Target, a ferredoxin from Actinomadura (possibly one domain of it): MTGPVPARIDVSAGTCAGTGMCGFYAPNTFGLDDDGKVTIMDERGDPPGDVRNAAEACPTRSIRLAD
Starting design, a minibinder of 86 residues: SAARDFAIMVLEQQAVTIAEHFMSPGERRRVDDLLSRVKNGSLDAARELLDFVVKVIEERAPEKKKKTLKQGAKNILNILEDAFNQ

Predicted starting complex, target first:
């Protein structure tokens, strides 16, 4: 069964404000690096709905979901 | 200023999200009062709000989310201090 999982997650560390909301919604997928910027820990770490919520919560739109 | 508006927006986003998930209605009213003072230009209120939010994160957030949320709060404070010191 093929699910609706996003094919790719792109993050833009340069525009990221580092508020931590991505890791709140998708804590197994996103984290913050040593500079406090968004990084991908595991593209398949959380359900796709949680990953979408993380992207939508990002105030600088630093997370993009490509199908 | 645009810098202050952005700083307040990200502070409000974190504070309200933490309040919705982990705070009582009374604590949410305190968050709202502090946010109002921040919007009127009080950096001291912003520091107080973030201290309160961090305390709630430490006491009530799931362990796997604590580091990221606390790091986020520190980043928000830096953004606020830079914006309010222009």

Ferredoxins are small iron-sulfur proteins that carry electrons. The site on this one combines helix residues Met21, Gly23, Phe24, Tyr25 and Ala57, strand residues Phe30, Gly31, Leu32 and Gly36, and loop residues Ala17, Gly18, Thr19, Gly20, Pro27, Asn28, Pro59 and Thr60. The binder meets it with its helices 1 and 4. The structures and binding outcomes described here all come from computation; none has been measured. Each mutant is compared with the parent, meaning the best design so far, and takes its place only if predicted to be better.

Lys65, on binder helix 4, packs against the target's Phe24 and Pro27 and hydrogen-bonds to the backbone of Phe24. What happens when K65W puts a broad aromatic ring there?

Prediction: the mutant is less likely to bind, by the model, and the parent stays. The complex is no longer placed with confidence, so no new contacts can be read. Tryptophan's bulk may be hard to fit in a spot that held a slender chain.

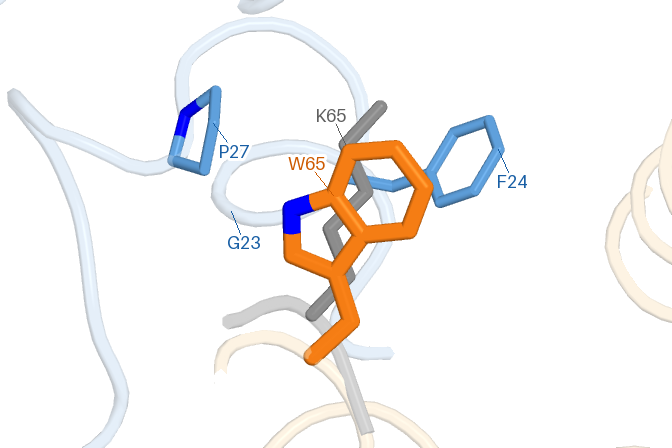
K65W in close-up, with the old side chain gray, the new one orange and the target's Gly23, Phe24 and Pro27 blue. Each close-up shows one of several predicted models, with close polar atoms joined by dashes; some don't hold up in repeat predictions, and the text doesn't count them.

What if three contact residues change together, as V10Q + Q14Y + Q71L? On helix 1, Val10 packs on the target's Thr19 and Pro59, and Gln14 on Met21. On helix 4, Gln71 packs on Leu32 and hydrogen-bonds to the backbone of Asp33.

Prediction: the combination is computed to be unfavorable, and the parent is kept. Again the model settles on no reliable pose. Swapping Val10 for a polar side chain may cost packing, but this mutant cannot show which replacement does the harm.

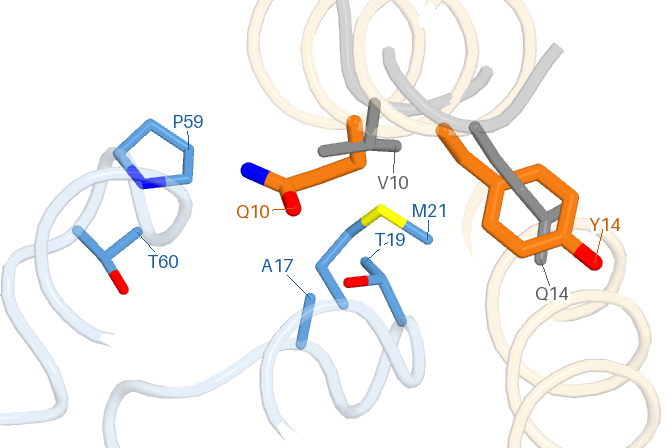
V10Q and Q14Y, drawn with the target's Ala17, Thr19, Met21, Pro59 and Thr60.

Lys67, on helix 4, makes no steady contact with the target. Does K67R, which keeps the positive charge, alter anything?

Prediction: the replacement is predicted to be neutral, and it is not carried forward. Arg67 makes no steady contact either, which fits the lack of change.

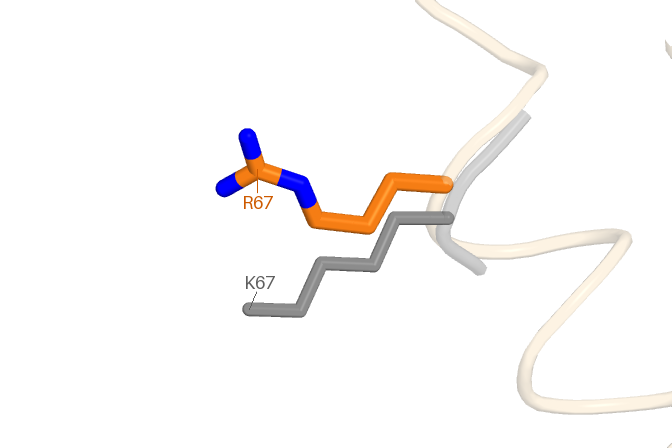
K67R in close-up, with no target residue close enough to be drawn.

How much does Gln71 matter by itself? Q71L removes the polar group that hydrogen-bonds to the backbone of the target's Asp33, while Leu32 remains as a possible packing partner.

Prediction: affinity is computed to be about the same, so the parent stands. Leu71 still packs on Leu32 but has no hydrogen bond to Asp33. Greater contact between nonpolar groups may offset the lost polar one.

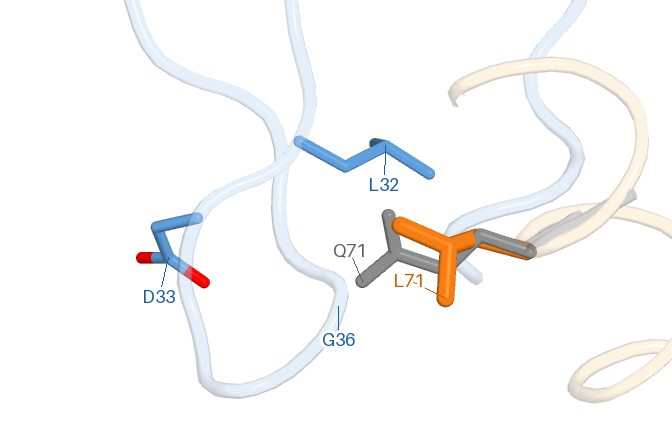
Q71L beside the target's Leu32, Asp33 and Gly36.

Gln14, on helix 1, packs on the target's Met21. What does Q14H do there?

Prediction: the mutant is predicted to bind better and becomes the new parent, so His14 is carried forward. The listed contact is unchanged, since His14 also packs on Met21. The contacts therefore do not explain the gain, though histidine's aromatic ring may suit the methionine better.

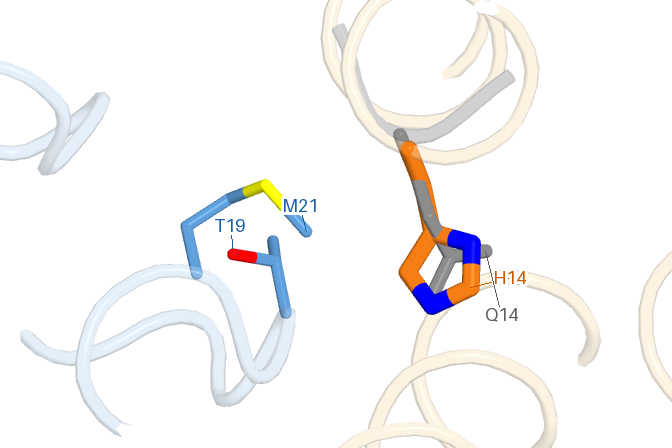
Q14H, shown with the target's Thr19 and Met21.

Next along helix 1 is Thr17, which packs on the target's Met21 and Phe24. Is its hydroxyl needed, or will T17V serve as well?

Prediction: the change is predicted to be neutral, and Thr17 stays in the parent. Val17 touches the same two residues. The two side chains are close in size, which may be why the exchange makes so little difference.

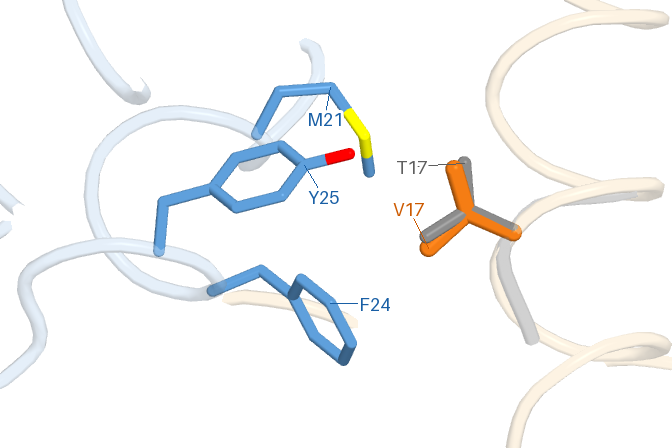
T17V in close-up, with the target's Met21, Phe24 and Tyr25.

Lys64, on helix 4, packs on the target's Pro27. Would K64R, with the same charge but a larger polar head, hold on more firmly?

Prediction: there is no real shift in predicted affinity, and the parent is retained. Arg64 keeps the packing on Pro27 and adds a hydrogen bond to Asn28. That extra bond brings no computed benefit, and the contacts do not say why.

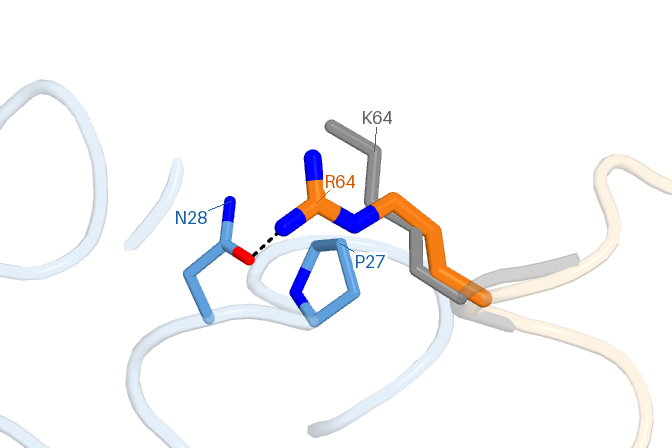
K64R near the target's Pro27 and Asn28.

Lys65 packs on the target's Phe24 and Pro27 and bonds to the backbone of Phe24. What follows if K65M keeps a long, flexible chain but removes the charge?

Prediction: predicted affinity rises by a large margin, and this mutant, with Met65 and His14, is the new parent. Met65 packs on both Phe24 and Pro27 without the hydrogen bond. An uncharged, flexible chain probably suits these two nonpolar residues better than a charged one, and it is slimmer than the tryptophan tried earlier.

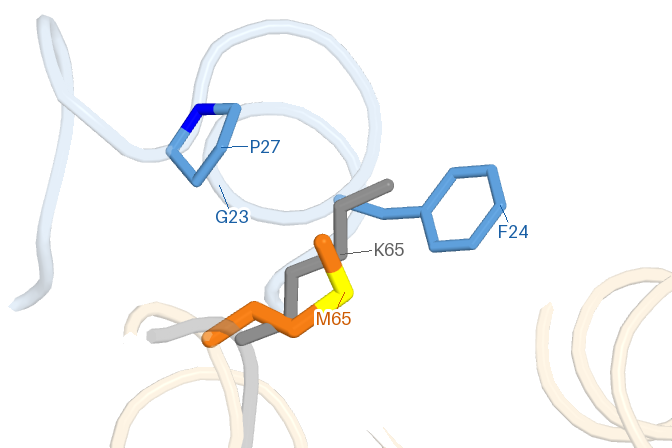
K65M, drawn with the target's Gly23, Phe24 and Pro27.

At the edge of the interface, Ile79 on helix 4 makes only marginal contact with the target's Ala17. Can I79V trim it without consequence?

Prediction: the mutant is less likely to bind, by the model, and Ile79 remains. Val79 has no steady contact with the target. The shorter side chain may simply fall short of Ala17, though so faint a contact is a thin explanation.

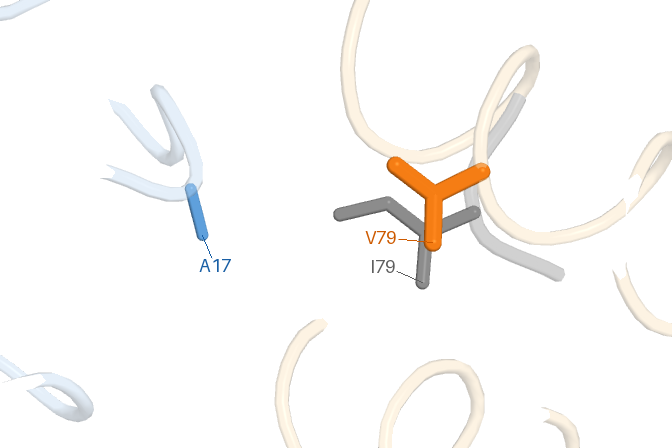
I79V and the target's Ala17.

Leu69, on helix 4, packs on the target's Phe24. Might L69Y gain from setting one aromatic ring near another?

Prediction: the replacement is strongly deleterious in the model, and the parent is unchanged. No trustworthy pose emerges, so the contacts of Tyr69 are unknown. A larger side chain bearing a hydroxyl may not fit where leucine did.

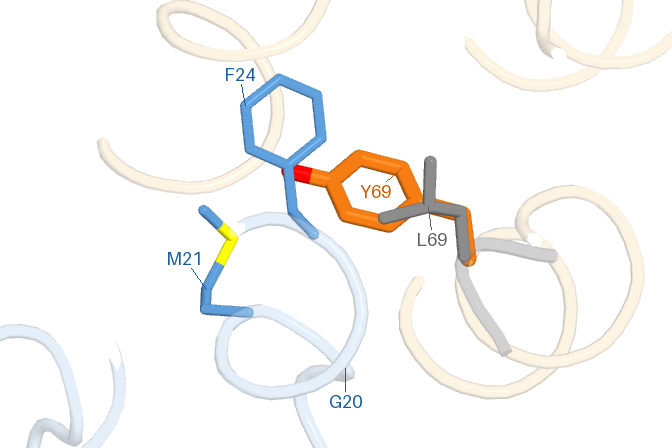
L69Y, with the target's Gly20, Met21 and Phe24 drawn.

Thr17 packs on the target's Met21 and Phe24, with His14 now one turn away on the same helix. What does the longer nonpolar side chain of T17L do?

Prediction: this one is computed to be unfavorable, so Thr17 stays. Leu17 still reaches Met21 and Phe24, but His14 no longer packs on Met21. Leucine is larger than either threonine or valine, and it may crowd its neighbor.

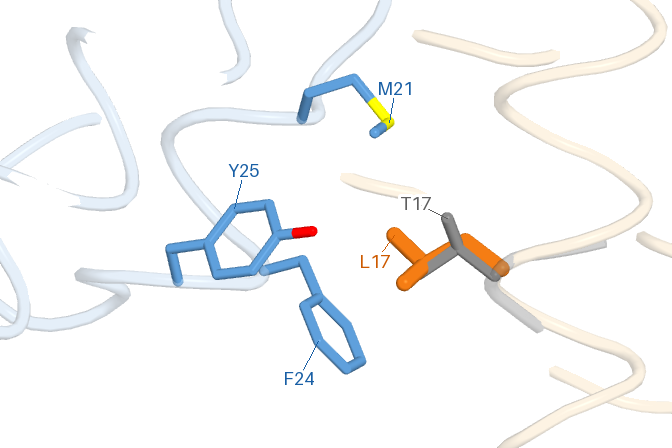
T17L in close-up, alongside the target's Met21, Phe24 and Tyr25.

Gly72, on helix 4, lies close to the target's Gly18, Thr19, Gly20 and Leu32 with only slight contact. Is there room for the small side chain that G72S adds?

Prediction: predicted affinity falls sharply, and glycine is kept. The model offers no dependable arrangement of the complex to read contacts from. Even a small added side chain may take up space that the close approach needs.

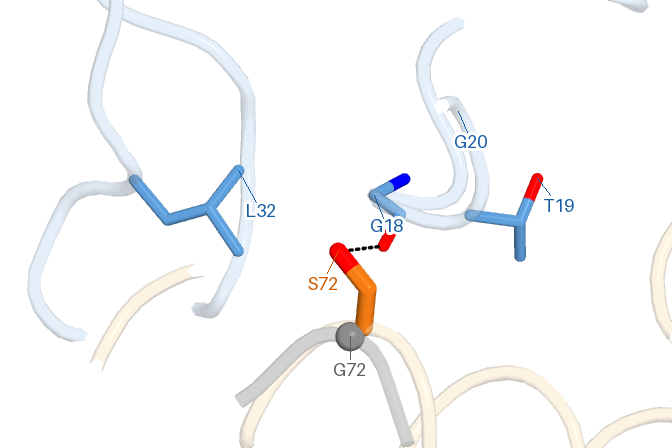
G72S, shown with the target's Gly18, Thr19, Gly20 and Leu32.

Pro25 is on helix 2, with no steady target contact. Does P25G, which swaps a rigid residue for a flexible one, reach the interface at all?

Prediction: the effect is neutral, and the parent keeps Pro25. Gly25 makes no steady contact either, in line with a position away from the interface.

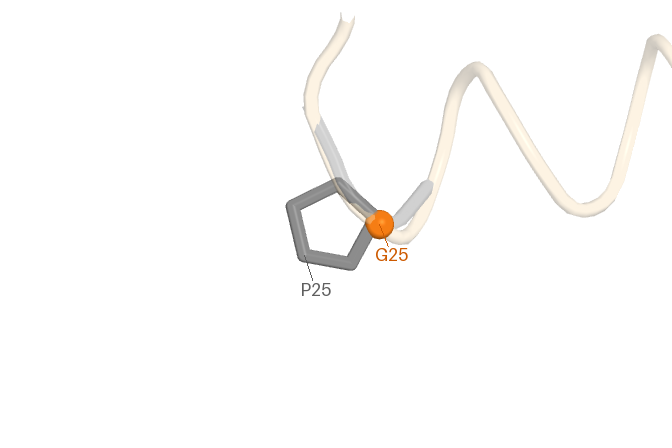
P25G in close-up, where no target residue is near enough to be drawn.

What does helix 4 gain or lose from K64V + K67R + Q71L? In the parent, Lys64 packs on the target's Pro27, Gln71 packs on Leu32, and Lys67 has no steady contact.

Prediction: the trio is predicted to be beneficial and is carried forward, giving a parent with Val64, Arg67 and Leu71. Val64 still packs on Pro27 and Leu71 on Leu32, while Arg67 now hydrogen-bonds to the backbone of Leu32. That bond and the less polar surface may both help, but the shares cannot be separated; K67R and Q71L were each neutral alone, in earlier parents.

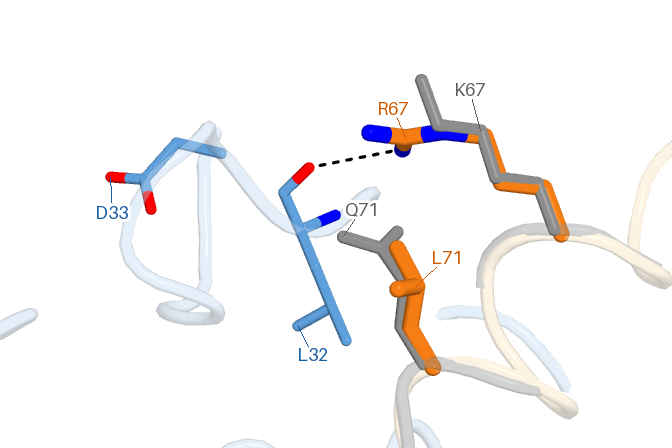
Q71L and K67R, two of the three replacements, with the target's Leu32 and Asp33.

Now V10L + V64K + T68V: how does the parent take a longer nonpolar residue at 10, a return to lysine at 64 and a lost hydroxyl at 68? Val10 packs on the target's Thr19 and Pro59, Val64 on Pro27, and Thr68 on Gly20 and Leu32.

Prediction: the mutant is predicted to bind worse, and none of the three is kept. The replaced residues hold their contacts, and Val68 adds Gly23, but Phe6 on helix 1 stops packing on Ala17. The larger Leu10 may disturb that packing, though the blame could lie with any of the three.

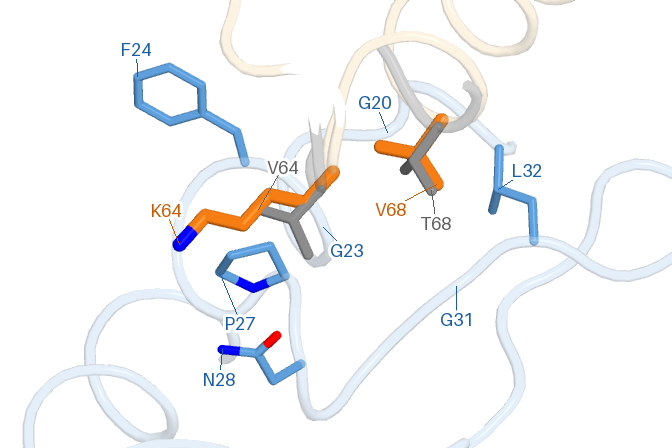
T68V and V64K near the target's Gly20, Gly23, Phe24, Pro27, Asn28, Gly31 and Leu32.

Ile76, on helix 4, packs on the target's Thr19. Can I76K exchange that nonpolar side chain for a charged one that might form a hydrogen bond?

Prediction: the replacement is computed to be highly unfavorable, and Ile76 stays. Lys76 does bond to the backbone of Thr19 and still packs on it, and Thr68 gains contact with Gly31, yet Gln13 no longer packs on Met21. Placing a charge where a nonpolar side chain sat probably costs more than the new bond returns.

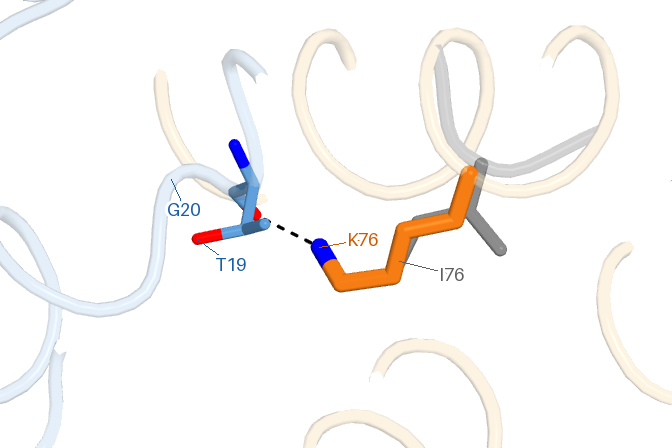
I76K and the target's Thr19 and Gly20.

What of G72N? Gly72 sits in light contact with the target's Gly18, Thr19, Gly20 and Leu32, and asparagine is bulkier than the serine tried before but could also form hydrogen bonds.

Prediction: binding is modelled as much worse, and Gly72 remains. Asn72 hydrogen-bonds to the backbone of Gly18, but packing is lost between Phe6 and Ala17, Thr68 and Gly20, and Asn75 and Gly18. The added bulk may push neighboring contacts apart.

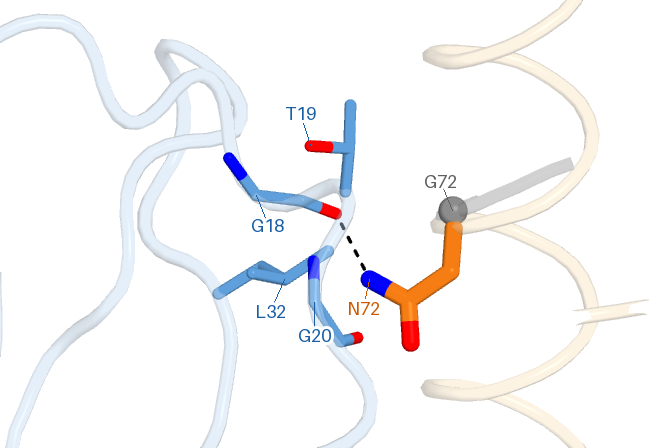
G72N, drawn with the target's Gly18, Thr19, Gly20 and Leu32.

Finally, Thr68 on helix 4 packs on the target's Gly20 and Leu32. How does the site receive T68E, which is longer and negatively charged?

Prediction: the mutant is far less likely to bind, by the model, and the parent is unchanged. Glu68 packs on Gly31 and Leu32 but no longer on Gly20. A charged side chain is probably a poor match for these nonpolar neighbors.

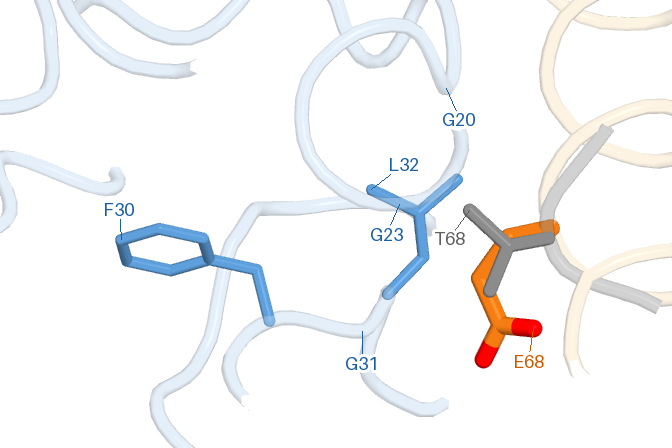
T68E beside the target's Gly20, Gly23, Phe30, Gly31 and Leu32.

Which design comes out best overall? It is the parent formed by K64V + K67R + Q71L, which also carries Q14H and K65M, and it is predicted to bind far better than the starting design.

Final design: SAARDFAIMVLEQHAVTIAEHFMSPGERRRVDDLLSRVKNGSLDAARELLDFVVKVIEERAPEVMKRTLKLGAKNILNILEDAFNQ

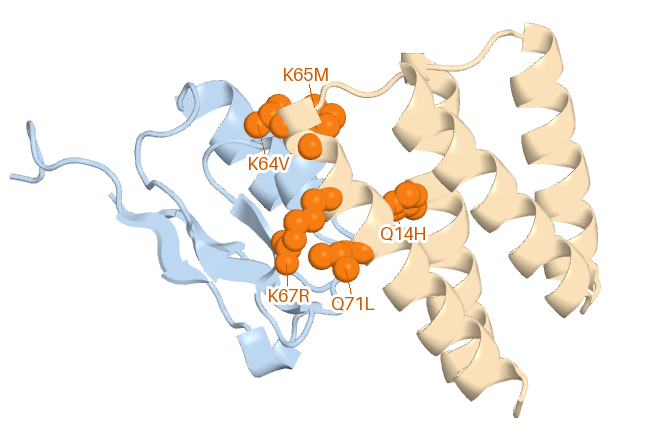
The whole final complex, with the target pale blue, the binder pale orange and the side chains that differ from the start as orange spheres.

What, then, does this target want from a binder? The predictions favor a mostly nonpolar face on helix 4. Position 65 meets Phe24 and Pro27 and favors a long, flexible, uncharged side chain such as methionine over lysine, while tryptophan does poorly. Leucine is favored over tyrosine at 69, against Phe24, and isoleucine over lysine at 76, against Thr19. Position 72 should stay glycine, since both side chains tried there are strongly disfavored, even the one that gains a hydrogen bond. Position 68 favors a small side chain such as threonine over glutamate; valine was tried only in company, so it remains open. At the edge, isoleucine is preferred to valine at 79.

Valine at 64, arginine at 67 and leucine at 71 are favored as a set, with the credit unassigned. On helix 1, histidine at 14 is preferred to glutamine against Met21, and position 17 accepts threonine or valine but not the larger leucine. Val10 packs on Thr19 and Pro59, but its replacements were tested only in groups, so its own preference is unsettled. Phe6, Gln13, His21, Phe22 and Asn75 also contact the target and were never varied; keeping them is the cautious choice.

Above all, the predictions advise against adding bulk where the helices sit close to the target, or charge where a nonpolar or small side chain already packs. A new hydrogen bond alone is no assurance of a better design: those gained by Arg64, Lys76 and Asn72 brought no predicted improvement.